Reading the interface of a minibinder against an AhpC/TSA family protein

The starting design is an 84-residue minibinder that lays three strands and nearby loops against helices and loops of its target, an alkyl hydroperoxide reductase subunit C/thiol specific antioxidant domain-containing protein from Enterocloster. All structures and binding outcomes here are predictions, with no affinity measurements behind them.

Target sequence: MARLQQGNRMPDFKFCTPYAGEGSVRGLMEDGPYHRFAFIFLRYYGCTLCQYDMHRYTETYSEITAGGGGFCVVLQSGPETVRRELGENVLPYTVICDPERRLYEALEIQPAADSGQLMGGDTLAKVAEARKWFTHKEYEGEELQMPAVFVVDRELRLTYVKYGENAGDVPGPEELKKLLEMGAEKETR

Starting binder sequence: MKFEKPIPPFGKEEDGKIYIRTHARKGDSYYRVSIEKDKGSTLWKVKVHDLNTPDKPPVKEFTINLSPDKPNEVAKAVVEKLNQ

Predicted starting complex, target first:
Amino acid sequence: MARLQQGNRMPDFKFCTPYAGEGSVRGLMEDGPYHRFAFIFLRYYGCTLCQYDMHRYTETYSEITAGGGGFCVVLQSGPETVRRELGENVLPYTVICDPERRLYEALEIQPAADSGQLMGGDTLAKVAEARKWFTHKEYEGEELQMPAVFVVDRELRLTYVKYGENAGDVPGPEELKKLLEMGAEKETR
Amino acid sequence: MKFEKPIPPFGKEEDGKIYIRTHARKGDSYYRVSIEKDKGSTLWKVKVHDLNTPDKPPVKEFTINLSPDKPNEVAKAVVEKLNQ
């Protein structure tokens, strides 16, 4: 499948969670109150960048979702790792476990070409900050795996797509909030 | 209602202080538990913030005297005290 672009329709893929079993993109949107929903593909929980971003998202969840949006995080980590490292049902957002990398491959979220690309931009500075709080843990899946972000509306149309340019290229809480609110107020009036 | 088992804690050492942080659920609400002390001390300062209003003052604030410095042991003791 070619890389997705803004305006494309998000595939209705099935997914696994560590706490609630299986779900699907359509089911999530039909069952939830979200006018916008973000799928944030990270790497794996042992990565200090992933730990840093996930804990920042946890601490700012109410601010990020204040406008009626929602989000989830996708990891190459298996459900056993997530249950061990994040506890049972303590996160305000869903974690999707993709240890076989089926979702990464289907959405064309490819690994970096090399470690130079993976660690490009401001990634090393972000790693230094993350390592003040977190220790690198178990490696899982593809080490060079890059992040990506997909935001959908209720019709599963992509309102935003970003294939990350380095390992740290994910939205911070303020940017994620803006992505979840982009165009939503105008559509509901 | 009681605080449920928190996530495994994380933390750092900076400027002669030890910081430990964890998150815990109580009912449908999520909380940040921030725990810190000076190196060499056994007296920990604890603040609990409601993550729906993280910029508001802590909903609980207290000290606890603990000899162990391991984050898991400290977080467990703090949550047990919160549930007393």

The binder's first strand pairs with the target backbone at Trp133, its Arg21 and Arg32 form salt bridges with the target's helical Glu59, and its Tyr30 rests on the target loop from Val90 to Pro92. Each trial makes substitutions in the template, the best binder so far.

What follows from Lys5 to Arg with Tyr30 to His? Binding is predicted to be greatly impaired. Lys5, in the N-terminal loop, only grazes the target's Val90, while Tyr30, on the third strand, covers Val90, Leu91 and Pro92. Histidine offers less nonpolar surface, but the variant cannot be placed reliably, leaving the cause open.

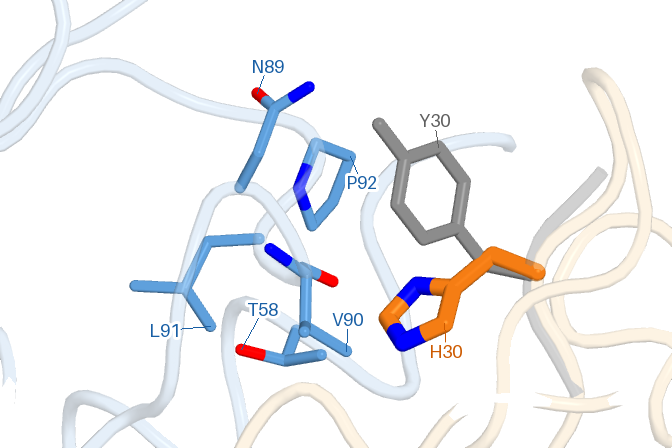
Tyr30 to His overlaid on the template pose near target Val90, Leu91 and Pro92, with the old side chain gray, the new orange and target residues blue. Dashes in these pictures mark polar contacts in a single prediction; a bond that most other predictions lack is treated as absent in the text.

How does Phe10 to Tyr fare with Leu51 to Lys? The pair is predicted to impair binding severely, and its pose is uncertain. First-strand Phe10 lies against the target's His55, Trp133 and Phe134, and loop residue Leu51 against its Glu59. Both substitutions add polarity where nonpolar side chains made contact, a possible cost.

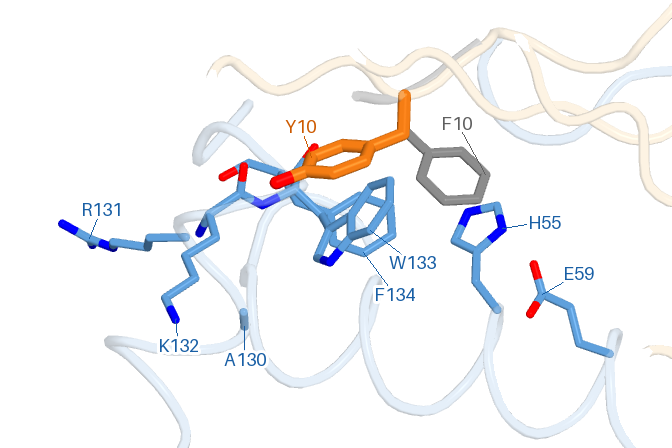
Phe10 to Tyr overlaid near target His55, Trp133 and Phe134.

What about Gly11 to Phe and His23 to Leu? They are predicted to impair binding sharply, with no dependable pose. Gly11 makes the backbone hydrogen bond to the target's Trp133, where a ring might crowd the pairing. Leucine cannot make the hydrogen bond from second-strand His23 to the target's Glu59.

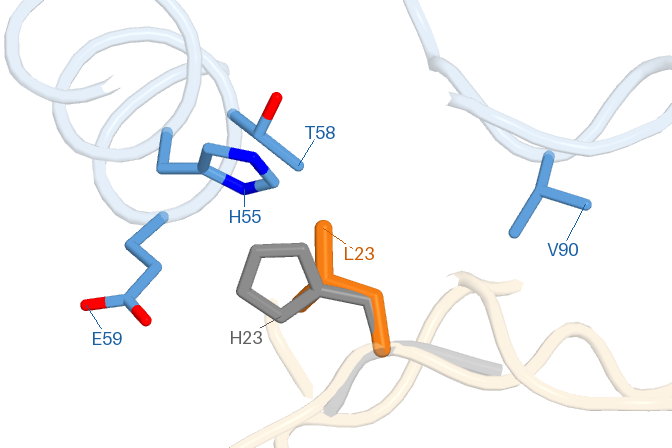
His23 to Leu overlaid near target His55, Thr58 and Glu59.

What do Arg21 to Leu and Ala24 to His do on the second strand? They are predicted to impair binding greatly. Arg21 touches the target's Trp133 and pairs with its Glu59, whereas Ala24 has no steady partner. Leucine forfeits the charge, but without a trustworthy pose neither substitution can be blamed.

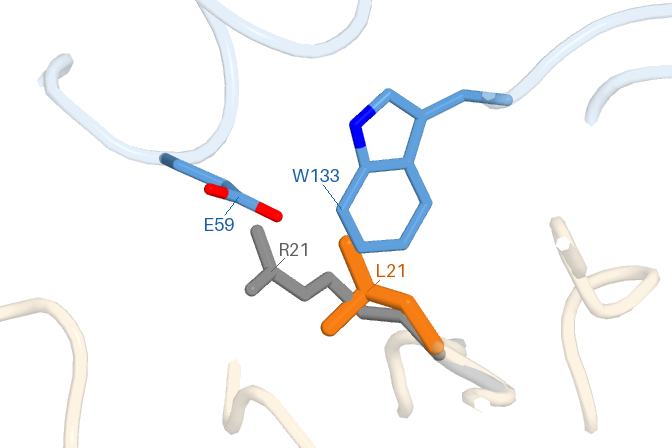
Arg21 to Leu overlaid near target Glu59 and Trp133.

How does Ile7 to Gly fare with Tyr30 to Phe? This is predicted to impair binding. Phenylalanine keeps tyrosine's contacts, but glycine largely gives up the loop isoleucine's hold on the target's Val90. The binder's Glu14 also loses its salt bridge to target Lys132, and its Glu4 nears the like-charged target Glu88. Any of these may contribute.

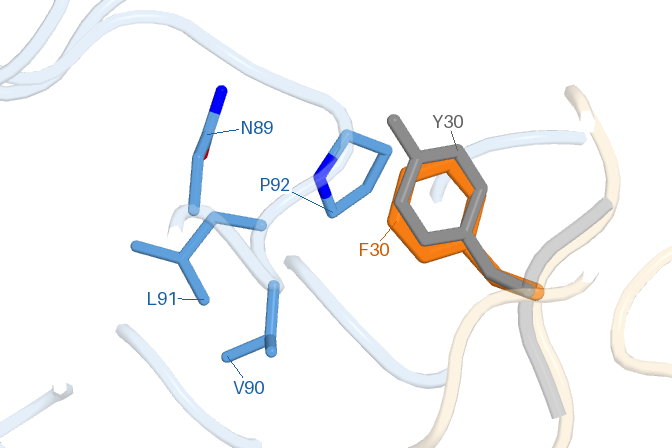
Tyr30 to Phe beside target Val90, Leu91 and Pro92.

What comes of Arg25 to Phe and Tyr30 to Trp? Binding is predicted to be heavily impaired, and the pose becomes unclear. Second-strand Arg25 donates a hydrogen bond to the backbone of the target's Asn89. Phenylalanine cannot, and tryptophan may be too bulky against the same loop.

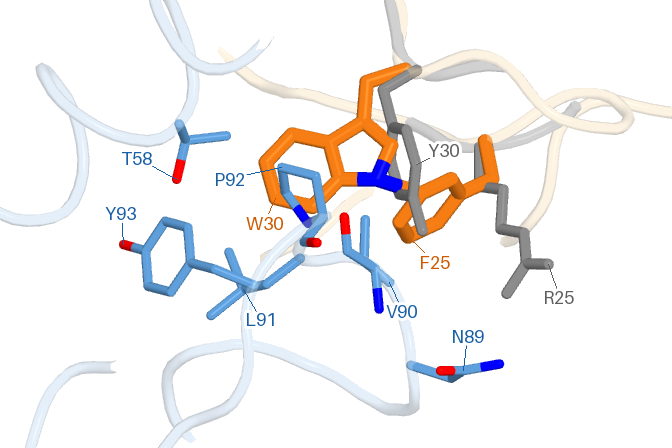
Arg25 to Phe and Tyr30 to Trp overlaid near target Asn89 to Tyr93.

And Arg21 to Ile with His23 to Lys? A large impairment of binding is predicted. Both original residues engage the target's Glu59. Lysine could in principle supply the charge that isoleucine removes, but no reliable pose emerges to show that.

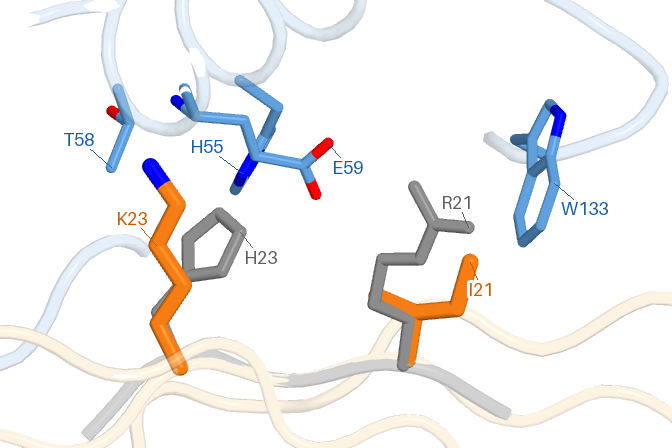
Arg21 to Ile and His23 to Lys overlaid near target His55, Thr58, Glu59 and Trp133.

What happens with Pro8 to Leu and Phe10 to Gly? The pair is predicted to improve binding and becomes the template. Loop residue Pro8 touched the target's Glu85. In a shifted pose, leucine nestles among the target's Tyr45, Gln51, Met54, His55 and Leu86, and its backbone hydrogen bonds to His55. Gly10 only brushes the aromatics that phenylalanine lay against. Burying leucine may outweigh that loss, and removing the ring may allow the shift, but the effects are not separated.

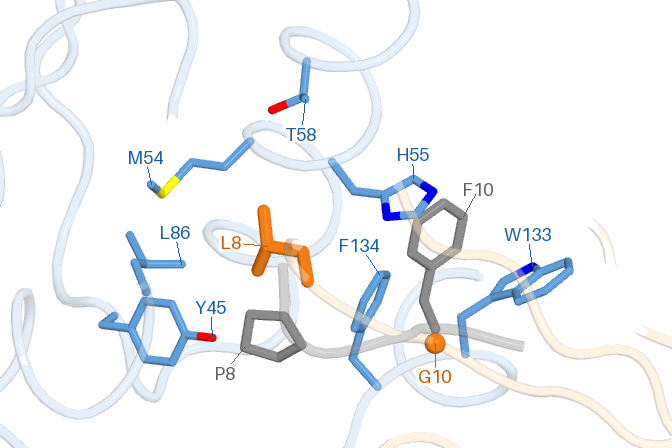
Pro8 to Leu and Phe10 to Gly, with the old binder overlaid on the new pose, near target Tyr45, Met54, His55, Leu86 and Trp133.

Where do Glu4 to Gln and Leu8 to Lys lead? They are predicted to impair binding drastically, leaving the pose unresolved. Glu4, in the N-terminal loop, hardly reaches the target's Glu88 and Val90. The likelier cause is lysine, which brings a charge to Leu8's largely nonpolar pocket.

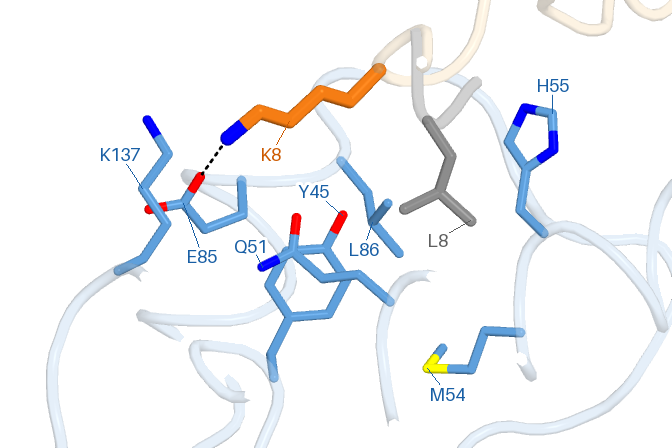
Leu8 to Lys beside target Tyr45, Gln51, Met54, His55 and Leu86.

How do Gly11 to Ser and His23 to Tyr fare? Binding is predicted to be strongly impaired. Serine keeps the backbone bond to the target's Trp133, and tyrosine keeps histidine's contacts while adding a hydrogen bond to the target's His55. The binder's Leu8 loses its backbone bond to His55, but the contacts hardly explain so large a drop.

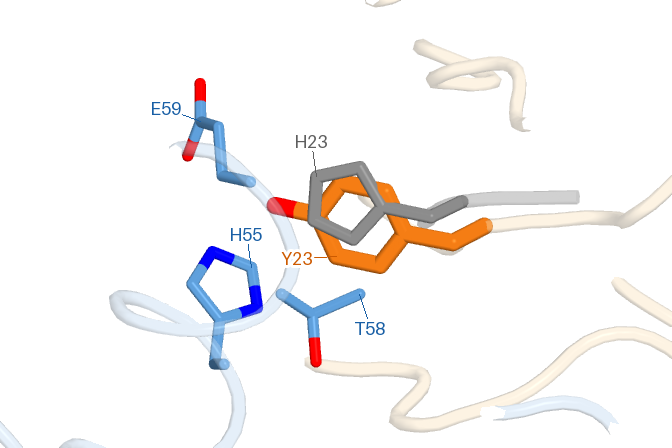
His23 to Tyr beside target His55, Thr58 and Glu59.

What of Lys12 to Gln and Arg32 to Glu? These are predicted to impair binding severely, with no credible pose. First-strand Lys12 lies along the target's Lys132 and Trp133, and third-strand Arg32 pairs with its Glu59. Reversing that charge probably replaces attraction with repulsion.

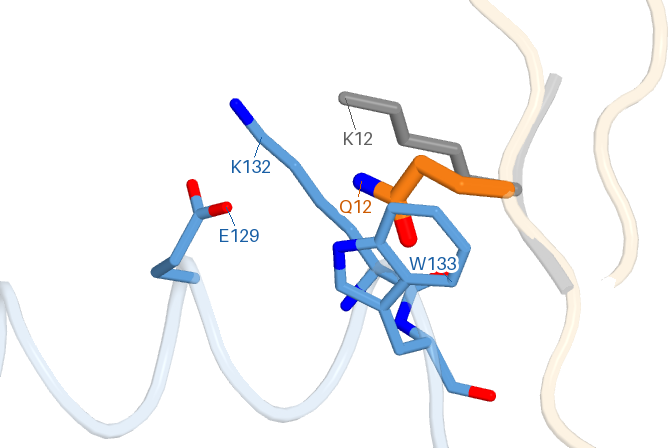
Lys12 to Gln overlaid near target Glu129, Lys132 and Trp133.

What does Ile7 to Gly do alongside Ala24 to Thr? It is predicted to impair binding greatly. Threonine, like alanine, finds no lasting partner, and Gly7 retains only a faint touch on the target's Val90. The binder's Leu8 lets go of target His55, and its Tyr30 loses a hydrogen bond to the Val90 backbone, suggesting a looser fit.

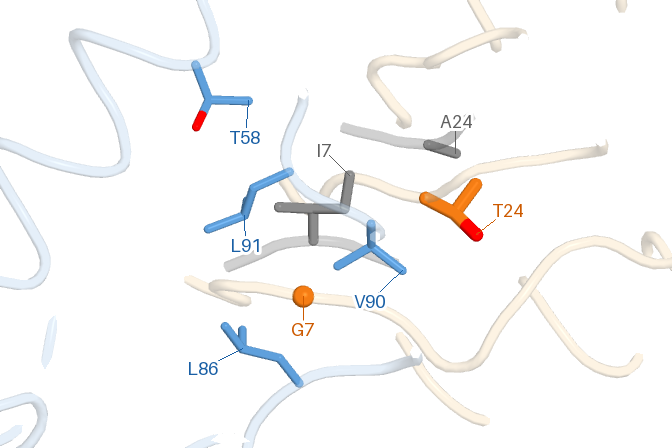
Ile7 to Gly and Ala24 to Thr near target Thr58, Leu86, Val90 and Leu91.

How does Tyr30 to His fare with Asn52 to Ala? Binding is predicted to be sharply impaired, and the placement is uncertain. In this template Tyr30 hydrogen bonds to the target backbone at Val90 and Leu91, and loop residue Asn52 to the target's Ser62. Disturbing both anchors together may be too costly.

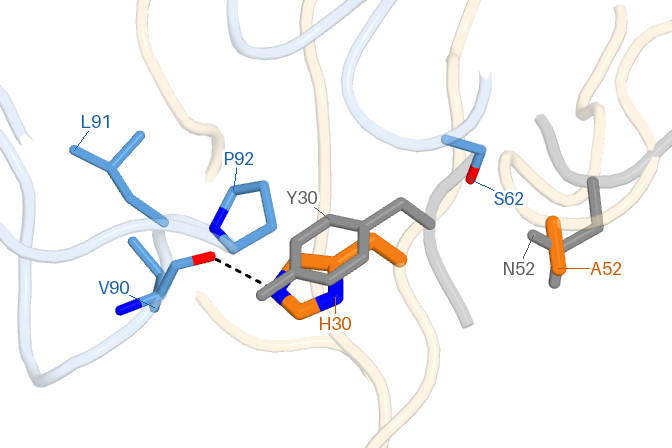
Tyr30 to His and Asn52 to Ala near target Ser62, Val90, Leu91 and Pro92.

What results from Lys5 to Arg with Arg21 to Val? They are predicted to improve binding, and both enter the template. Where lysine skimmed the target, arginine settles against its Leu86 and Gly87. Valine gives up the salt bridge to the target's Glu59 but keeps contact with His55 and adds Trp133, while binder Arg32 still engages Glu59. Leucine and isoleucine at position 21 came with other partners and before the pose shifted, so valine is not shown to be superior.

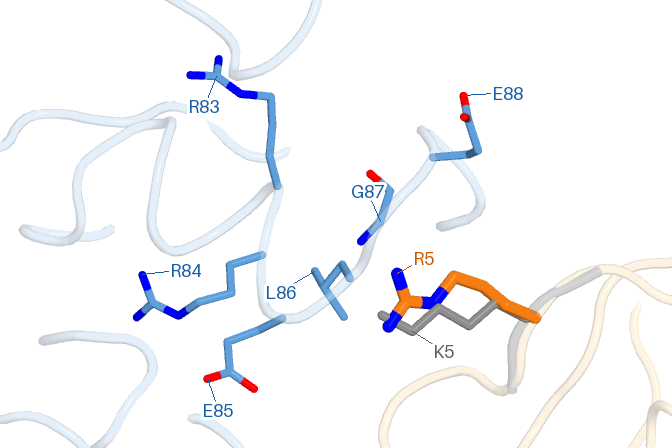
Lys5 to Arg beside target Arg83 to Glu88.

What about Gly11 to Ser with Tyr30 to His? This is predicted to impair binding heavily. It alters both the residue paired with the target's Trp133 and the ring bonded to its Val90 and Leu91 backbone. With no reliable pose, contacts cannot say which matters.

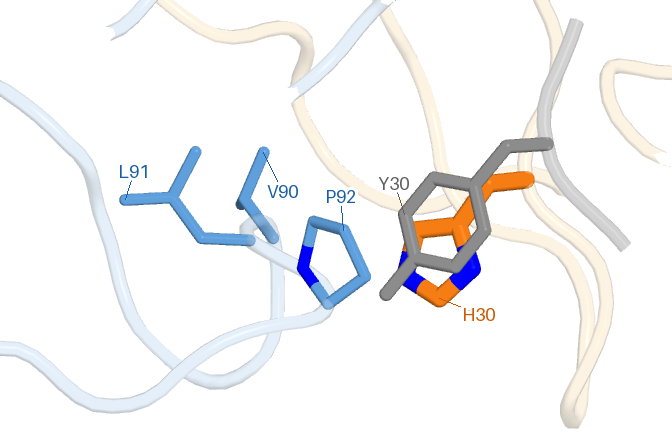
Tyr30 to His beside target Val90, Leu91 and Pro92.

And His23 to Tyr with Tyr30 to His? The swap is predicted to improve binding and is carried forward. Tyr23 trades histidine's hydrogen bond to the target's Glu59 for bonds to the side chain and backbone of His55. His30 bonds to the target backbone at Asn89 and Val90 and still touches Pro92, while binder Arg5 reaches the backbone of target Arg83 and Arg84. Both substitutions had fared badly beside Gly11 to Ser, which casts suspicion on the serine, though the two rings may also need each other.

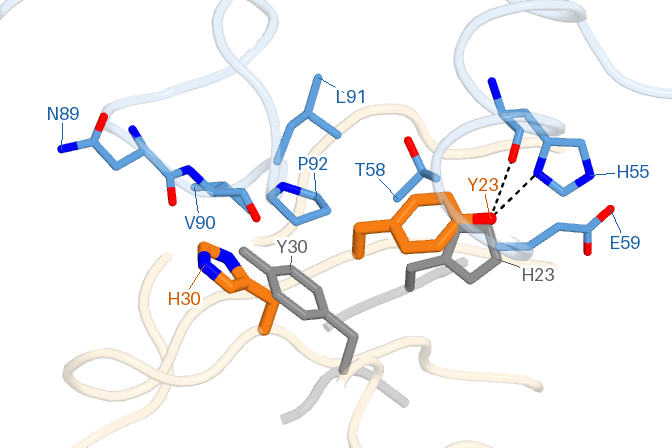
His23 to Tyr and Tyr30 to His near target His55, Thr58, Glu59 and Asn89 to Pro92.

What do Ile7 to Gly and Asn52 to Ala do together? They are predicted to improve binding, and both are kept. Asn52 no longer has a steady partner, so alanine, just grazing the target's Ser62, sacrifices little. Glycine surrenders most of isoleucine's contact with the target's Glu85, Leu86, Val90 and Leu91, but binder Arg5 gains a backbone hydrogen bond to target Glu88. Loop flexibility may pay off with Arg5 present, as it was not in the earlier Gly7 trials.

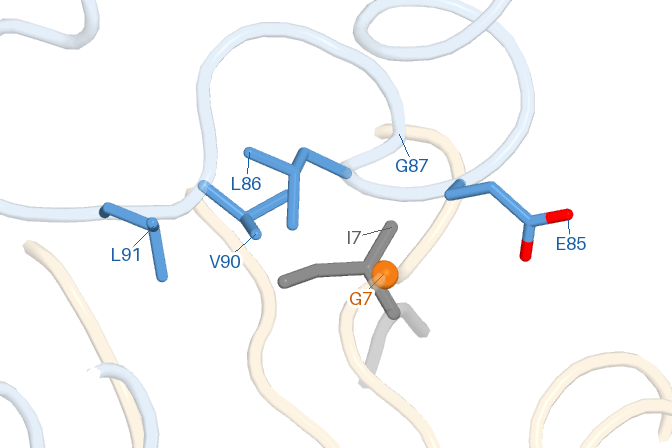
Ile7 to Gly beside target Glu85, Leu86, Gly87, Val90 and Leu91.

This variant is the overall best, predicted to bind far better than the start, with a confidently modelled interface. It carries Arg5, Gly7, Leu8, Gly10, Val21, Tyr23, His30 and Ala52.

Final binder sequence: MKFERPGLPGGKEEDGKIYIVTYARKGDSHYRVSIEKDKGSTLWKVKVHDLATPDKPPVKEFTINLSPDKPNEVAKAVVEKLNQ

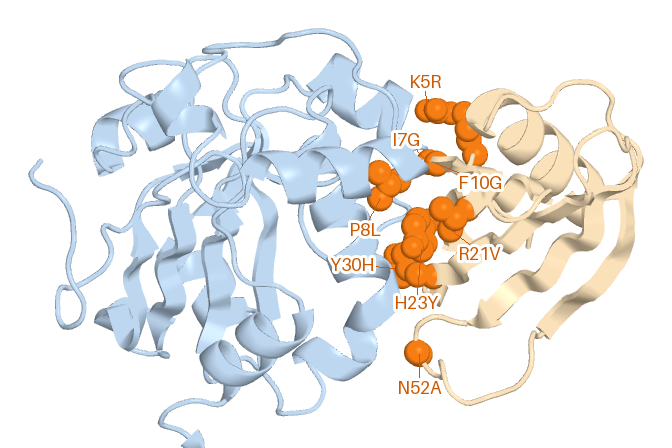
The final complex, with the target pale blue, the binder pale orange and side chains that differ from the start as orange spheres.

For this target, the predictions favor a nonpolar side chain at binder position 8, filling the pocket by the target's Tyr45, Met54 and Leu86. They favor Gly11 paired with the target's Trp133, with binder Lys12, Tyr19 and Val21 around that ring, and a positive Arg32 facing the target's Glu59. Tyr23 suits the target's His55, while Arg5, Arg25 and His30 offer hydrogen bonds to the exposed target backbone between Arg83 and Leu91.

They argue against a charge at position 8, an acid at 32 and any side chain at 11, though each was tried only within a pair. Glycine at 7 and histidine at 30 are favored only in some settings, so each is best judged alongside the rest of the binder.